Engineer: The target is an SgcJ/EcaC family oxidoreductase from Paracoccaceae.

Target sequence: MRPMIAAAALLALSACASDMGMPGAMDGIADSSARFEAAFNAGDADALAALYTADAVALPPGAARVEGRDAIRDLWQGVFDSGVSDLNLTTESIRDNGANATELGRLTLTAPDGIGGRVTAYGKYIVLWERDGEGVWRLKWDIWNTQEGPG

Starting minibinder: DDDFFDFKSEDDFDKFEEYLEDRGISIERERESFEFDDGSAMRIETYELSDGREVTVAYQVDKDGEPLNFVLLDFDDDELDDYDFEFEVR

Folding the sequences together gives this model.
């Protein structure tokens, strides 16, 4: 069996990033955003917090700013404990500034409606990204809003 | 869509401020900024409204200080719905 045949079989899932060999800021941020979405949807606050820089700041809607990886982990654990799930992230734009980048995007998620059902919330986010010394892109400022329903 | 917008110019930002002023809301501002090497920046601004609410806007500016994109935070959705405004989007 040739290695190229095996590599071609793997391309059906995510091989484009690995096949290119040298991901730029957009590819690195896309990878970190996918990991964020996966950790969120697994309810894994430790994995989610690890995607932030150590000095990160989160600005959640309707709450005080949250500073540092440990406090951000606690923020997300509380969000998961409230029953929030089903996060989907859509990048609208990225502006690459070398070791940093800014991303504008939209999100959807679901949450309990307080009467036994669920509601879909829609949001807009902006993230200041920072590439760490190992080349991994992490959230430095994470800022979002949400509202019920489209519009 | 009431608190979703992409601003492409300082004119759009001025419209937001004018809208709030027209509704009788006093605006005070606190700013935190992350400066990039090319002179552009990402900023967080908090406005304190006369009715006691805080409104946080996170946005990018280019090297000339022109706003590029906005995310509006900390709106009370019910009170936002009482304000008849829309932001231009591109």
């Amino acid at each position: 069996m040739r290695p190229m045949i095996a590599a071609a079989a793997l391309l059906a899932l995510s091989a484009c990033a690995s096949d290119m060999g040298m991901p730029g800021a957009m590819d690195g941020i896309a990878d970190s955003s996918a990991r964020f979405e996966a950790a969120f949807n697994a309810g894994d606050a430790d994995a989610l917090a690890a995607l932030y820089t150590a000095d990160a700041v989160a600005l959640p809607p309707g709450a005080a700013r949250v500073e540092g990886r440990d406090a951000i982990r606690d923020l997300w654990q509380g969000v998961f404990d409230s029953g929030v799930s089903d996060l989907n992230l859509t990048t609208e734009s990225i502006r690459d500034n070398g070791a940093n980048a800014t991303e504008l995007g939209r999100l959807t998620l679901t949450a309990p409606d307080g009467i036994g059902g669920r509601v879909t919330a829609y949001g807009k986010y902006i993230v200041l990204w920072e590439r760490d010394g190992e080349g991994v892109w992490r959230l430095k400022w994470d800022i979002w809003n949400t509202q019920e329903g489209p519009g | 869509d009431d608190d979703f917008f992409d601003f492409k110019s300082e004119d759009d930002f001025d419209k937001f401020e004018e809208y709030l002023e027209d509704r009788g809301i006093s605006i005070e501002r606190e700013r935190e900024s992350f400066e990039f090497d090319d002179g552009s920046a990402m900023r967080i601004e908090t406005y304190e409204l006369s009715d006691g609410r805080e409104v946080t806007v996170a946005y990018q500016v280019d090297k000339d200080g022109e706003p590029l994109n906005f995310v509006l935070l900390d709106f009370d959705d019910d009170e936002l719905d009482d304000y008849d405004f829309e932001f231009e989007v591109r």

Analyst: Every structure and outcome here is a computed prediction, with no laboratory measurement behind it.

Engineer: What does V71L do in the binder?

Analyst: Predicted binding is much stronger, making this the best design so far. Val71 rests against the target's Tyr125 and Ile126. Leucine keeps those contacts and reaches Lys124, Ile143 and Trp144, so the longer hydrophobic side chain probably fills this patch better.

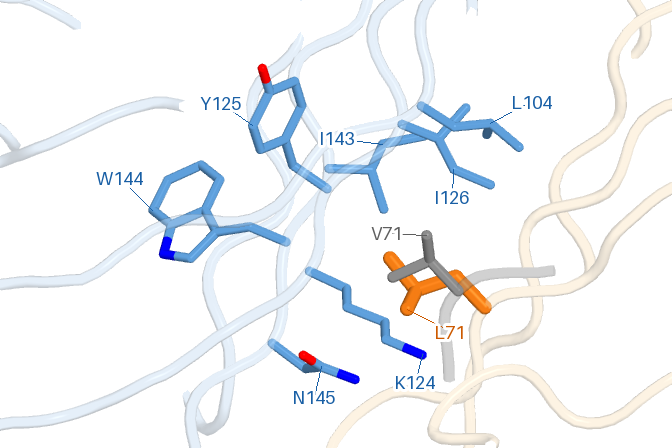
V71L near target Tyr125, Ile126 and Trp144, with the old side chain gray, the new one orange and target residues blue. These views use one predicted model apiece and draw its polar contacts as dashes; the text follows the consensus of the predictions, so the two can differ.

Engineer: Building on that, what about I44K+Q60K?

Analyst: The predicted loss is large, with no reliable binding pose. Ile44 had covered the target's Leu59, Trp141 and Ile143, while Gln60 hydrogen-bonded to its Thr102. Burying a charge could be costly at either site.

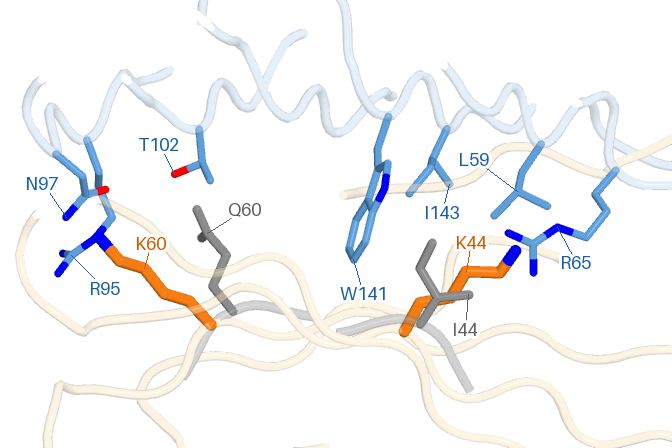
I44K+Q60K overlaid on the earlier pose, near target Leu59, Thr102 and Trp141.

Engineer: And Q60I+L73Q?

Analyst: Predicted binding is improved, and both mutations carry forward. Ile60 trades the hydrogen bond for packing against target Arg95 and Thr102. Leu73 had leaned on target Leu59 and Asn145, whereas Gln73 hydrogen-bonds to the backbone of Leu59 and Trp144. This variant alone cannot apportion the credit.

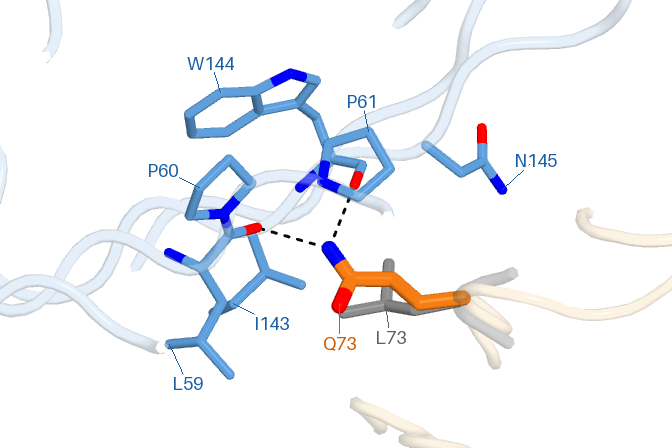
L73Q near target Leu59, Ile143 and Trp144.

Engineer: How does M42F+T56I fare?

Analyst: The modelled interface deteriorates. Phe42 keeps methionine's contacts with target Thr102, Ile126, Leu128 and Trp141 and adds Ile143, but the binder's Gln73 stops packing against Ile143 and Trp144. Position 56 only grazes target Leu59 either way. The rigid ring may fit less well than flexible methionine.

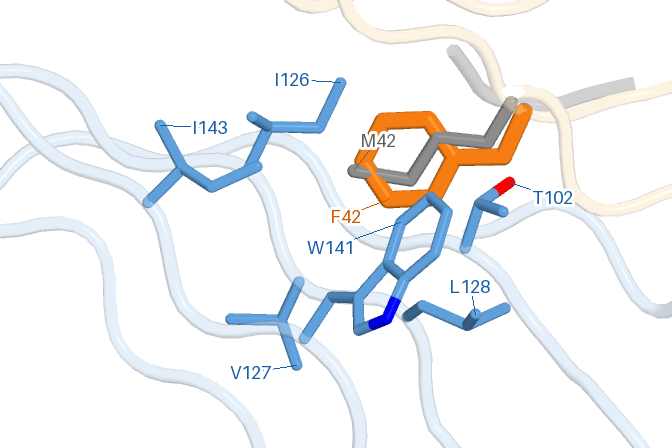
M42F near target Ile126, Leu128, Trp141 and Ile143.

Engineer: What happens with I60F+L72V+Q73F?

Analyst: Predicted binding is far weaker, and the binder shifts. Phe60 lies against target Thr102 and Ile126, while position 72 loses its backbone hydrogen bond to target Asn145. Phe73 cannot make glutamine's side-chain hydrogen bonds, so lost polar anchoring is a plausible cause.

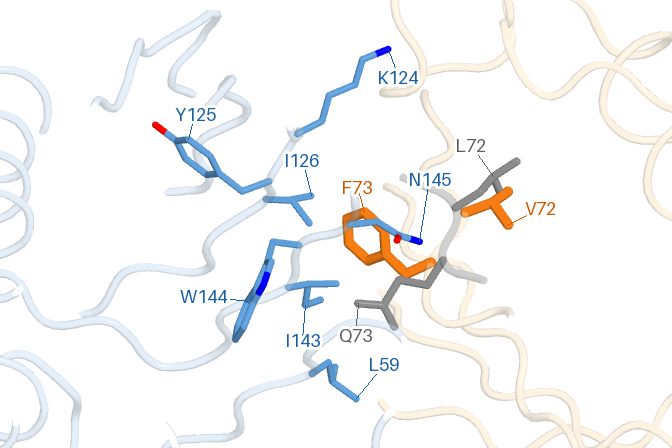
Q73F+L72V near target Leu59, Ile126, Trp144 and Asn145.

Engineer: What about N69E?

Analyst: The predicted effect is strongly negative, leaving no dependable pose. Asn69, in a binder loop, sits against target Leu104. A longer, charged side chain may suit that hydrophobic neighbor poorly, or may disturb the loop.

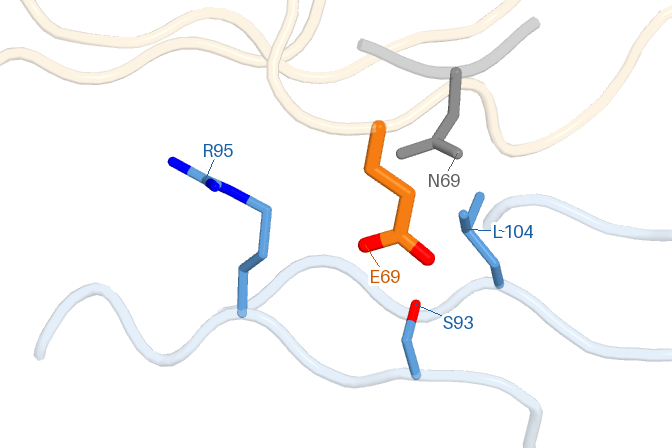
N69E overlaid on the earlier pose, near target Arg95 and Leu104.

Engineer: And D38L+I44L+D77N?

Analyst: Predicted binding drops sharply, and the binder's placement becomes uncertain. Asp38 had only brushed target Arg95 and Asn97, and Asp77 target Gln147. Removing their charges or reshaping position 44 against target Trp141 could be responsible.

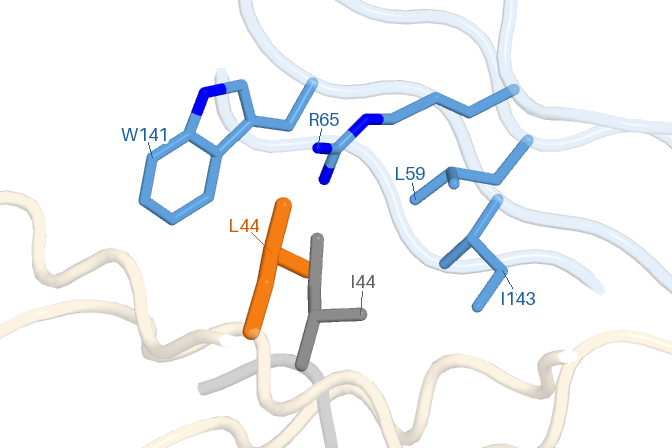
I44L near target Leu59, Trp141 and Ile143.

Engineer: What does E32D+M42L+L71Y do?

Analyst: It brings a large predicted loss, with no credible pose. Glu32 had formed a salt bridge with target Arg65, which shorter aspartate may not reach. Leucine branches where Met42 is slender, and tyrosine may overfill the patch that holds Leu71. Their effects cannot be separated.

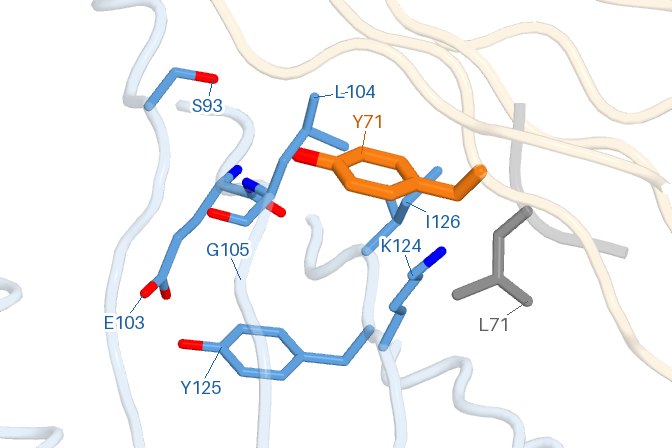
L71Y overlaid on the earlier pose, near target Leu104, Lys124 and Ile126.

Engineer: How about D2Q+F34D?

Analyst: Predicted binding is greatly reduced, and no pose is trustworthy. Asp2 hardly reached target Lys124, whereas Phe34 nestled among target Asn100, Leu128, Lys140 and Trp141. Exchanging that ring for a small charged group is the likelier cause.

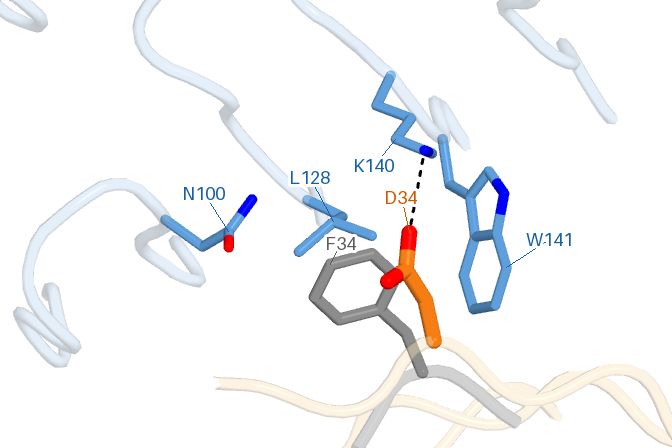
F34D near target Asn100, Leu128, Lys140 and Trp141.

Engineer: What about M42Q alone?

Analyst: The modelled interface deteriorates badly. Gln42 gains a hydrogen bond to target Thr102 but loses Ile126, and the binder's Phe36 and Gln73 also give up packing. Similar length is apparently not enough, as this site seems to need methionine's nonpolar character.

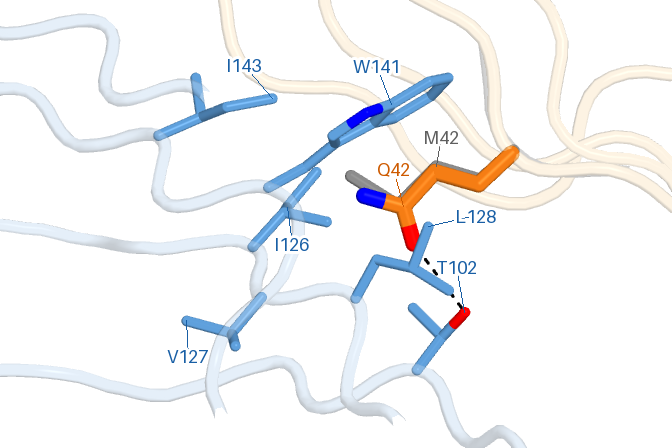
M42Q near target Thr102, Ile126 and Trp141.

Engineer: And the reversion I60Q?

Analyst: Predicted binding is essentially unchanged, so Ile60 stays. Glutamine restores the hydrogen bond to target Thr102 in place of packing against Arg95 and Thr102. Since either residue serves, the earlier gain from Q60I+L73Q probably comes mainly from Gln73.

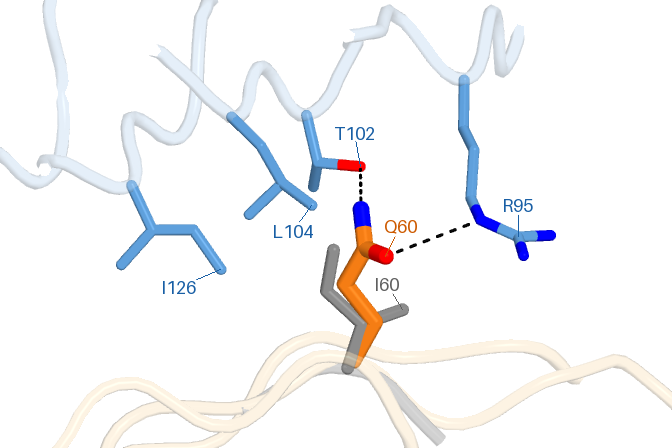
I60Q near target Arg95 and Thr102.

Engineer: How does D3E+F36L compare?

Analyst: Predicted binding is weaker. Leu36 keeps target Asn97, Asn100 and Thr102 but misses Leu128, which phenylalanine reached. Position 3 also loses its faint contact with target Lys124. The smaller side chain at 36 may be responsible, though it is not isolated.

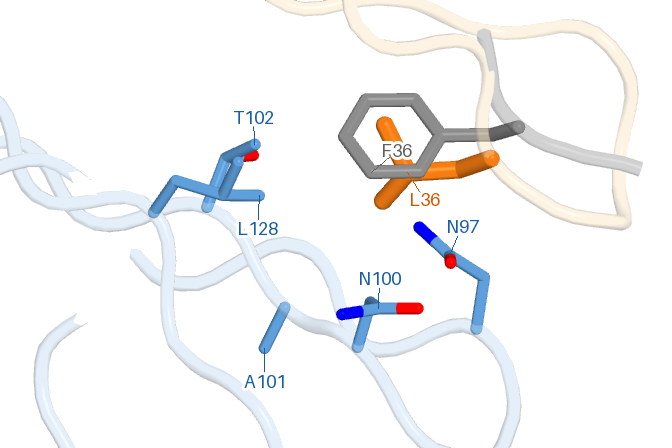
F36L near target Asn97, Thr102 and Leu128.

Engineer: What does D38A do?

Analyst: The predicted loss is large. Asp38 only skims target Arg95 and Asn97, and alanine makes no lasting contact, which hardly explains such a drop. The aspartate may shape its loop or complement the charge of Arg95.

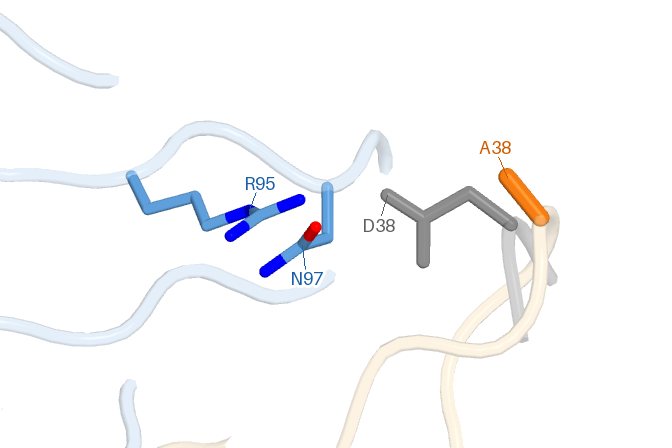
D38A near target Arg95 and Asn97.

Engineer: And T56V?

Analyst: The predicted effect is about neutral, so the mutation is not kept. Valine replaces threonine's hydroxyl with a methyl group of similar size, and both only graze target Leu59.

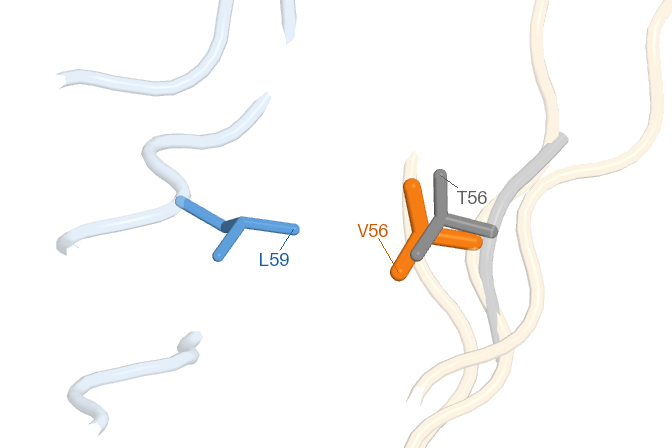
T56V near target Leu59.

Engineer: What about E30T+E54R+L72V?

Analyst: Predicted binding is improved, giving a new best design so far with a shifted pose. Position 30 has no stable target contact before or after. Unlike glutamate, Arg54 just reaches the target loop at Ala63 and Ala64. Val72 retains the backbone hydrogen bond to target Asn145, so valine itself does not prevent that bond. No single mutation can be credited.

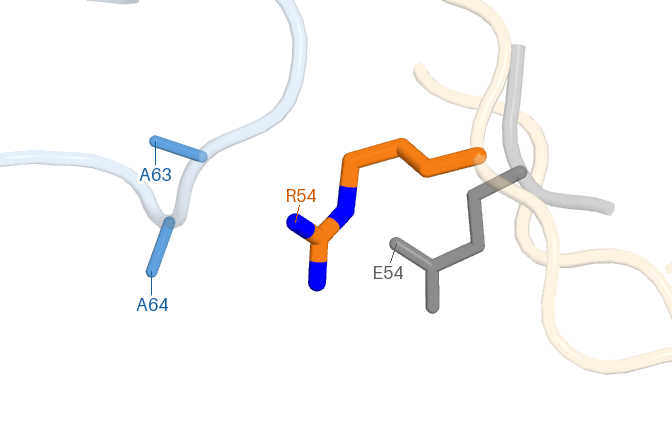
E54R near target Ala63 and Ala64.

Engineer: On that background, what does D38W do?

Analyst: Predicted binding is far weaker, with no convincing pose. Asp38 now only brushes target Asn97. Since both small alanine and bulky tryptophan fare badly, the aspartate's charge or role in the loop probably matters more than its size.

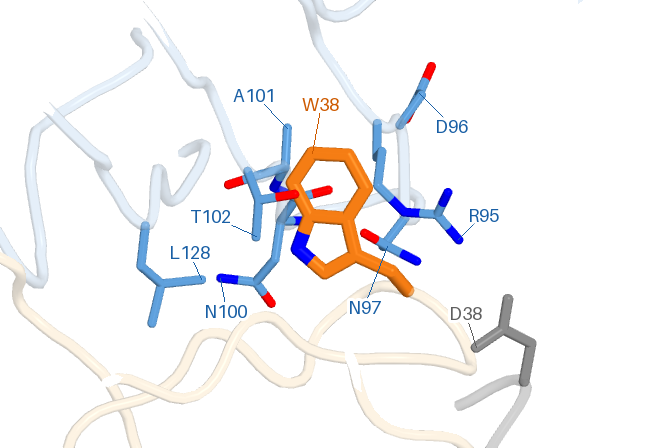
D38W overlaid on the earlier pose, near target Arg95, Asn97 and Asn100.

Engineer: How about I44T?

Analyst: Predicted binding holds about level, and Ile44 stays. Threonine keeps target Trp141 while giving up Leu59 and Ile143, suggesting those contacts are dispensable here. It shares isoleucine's branching next to the backbone, which suits a strand.

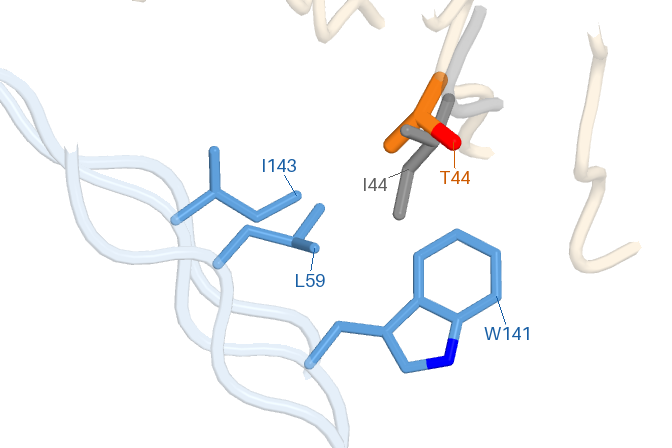
I44T near target Leu59, Trp141 and Ile143.

Engineer: And T56I by itself?

Analyst: There is a predicted gain, and the mutation is kept. Threonine grazed only target Leu59, while isoleucine also brushes Ile143. Extra hydrophobic reach may explain why it helps where valine did not, though the contacts are light and the background differs. This also points toward Phe42 as the problem in M42F+T56I.

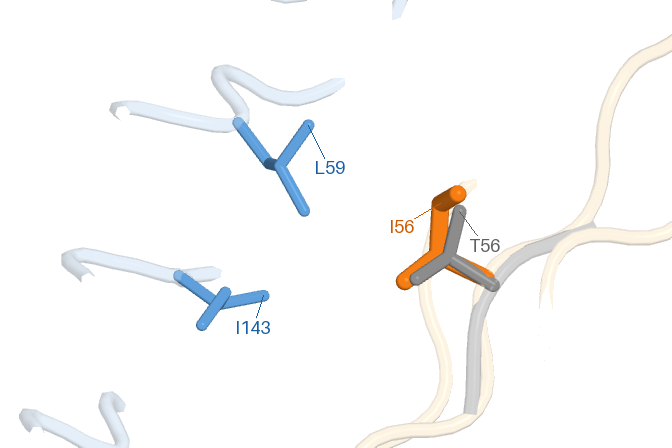
T56I near target Leu59 and Ile143.

Engineer: Which design is best overall?

Analyst: The one carrying E30T+E54R+T56I+Q60I+V71L+L72V+L73Q. Its predicted binding is much stronger than the starting design's, and its interface is modelled with confidence.

Final sequence: DDDFFDFKSEDDFDKFEEYLEDRGISIERTRESFEFDDGSAMRIETYELSDGRRVIVAYIVDKDGEPLNFLVQDFDDDELDDYDFEFEVR

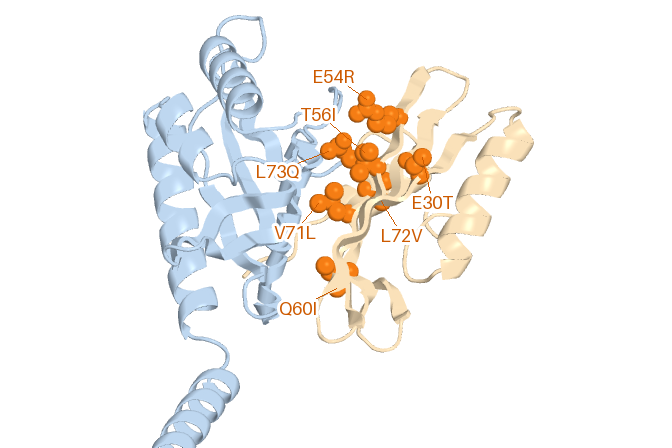
The final complex, with the target pale blue, the binder pale orange and side chains that differ from the start shown as orange spheres.

Engineer: What does this target want from a binder?

Analyst: The predictions favor hydrophobic side chains across the target's strands around Ile126, Leu128, Trp141 and Ile143. On the binder, that means phenylalanine at 34 and 36, flexible methionine at 42, leucine at 71 and isoleucine at 56. The evidence for the phenylalanines comes only from combined mutations. Position 44 accepts isoleucine or threonine, and position 60 isoleucine or glutamine.

Polar anchors complete the modelled interface. The binder's Glu32 pairs with target Arg65, and its Val72 forms a backbone hydrogen bond with Asn145. Binder residues Arg54, Gln73 and Asp74 hydrogen-bond to the target backbone, at Ala63, at Leu59 and Trp144, and at Gly62, respectively.

The predictions argue against glutamine at 42, glutamate at 69 and replacing Asp38, however slight its contacts look. Less certainly, they also discourage aspartate at 34, lysine at 44 or 60, and aromatic rings at 42, 71 or 73.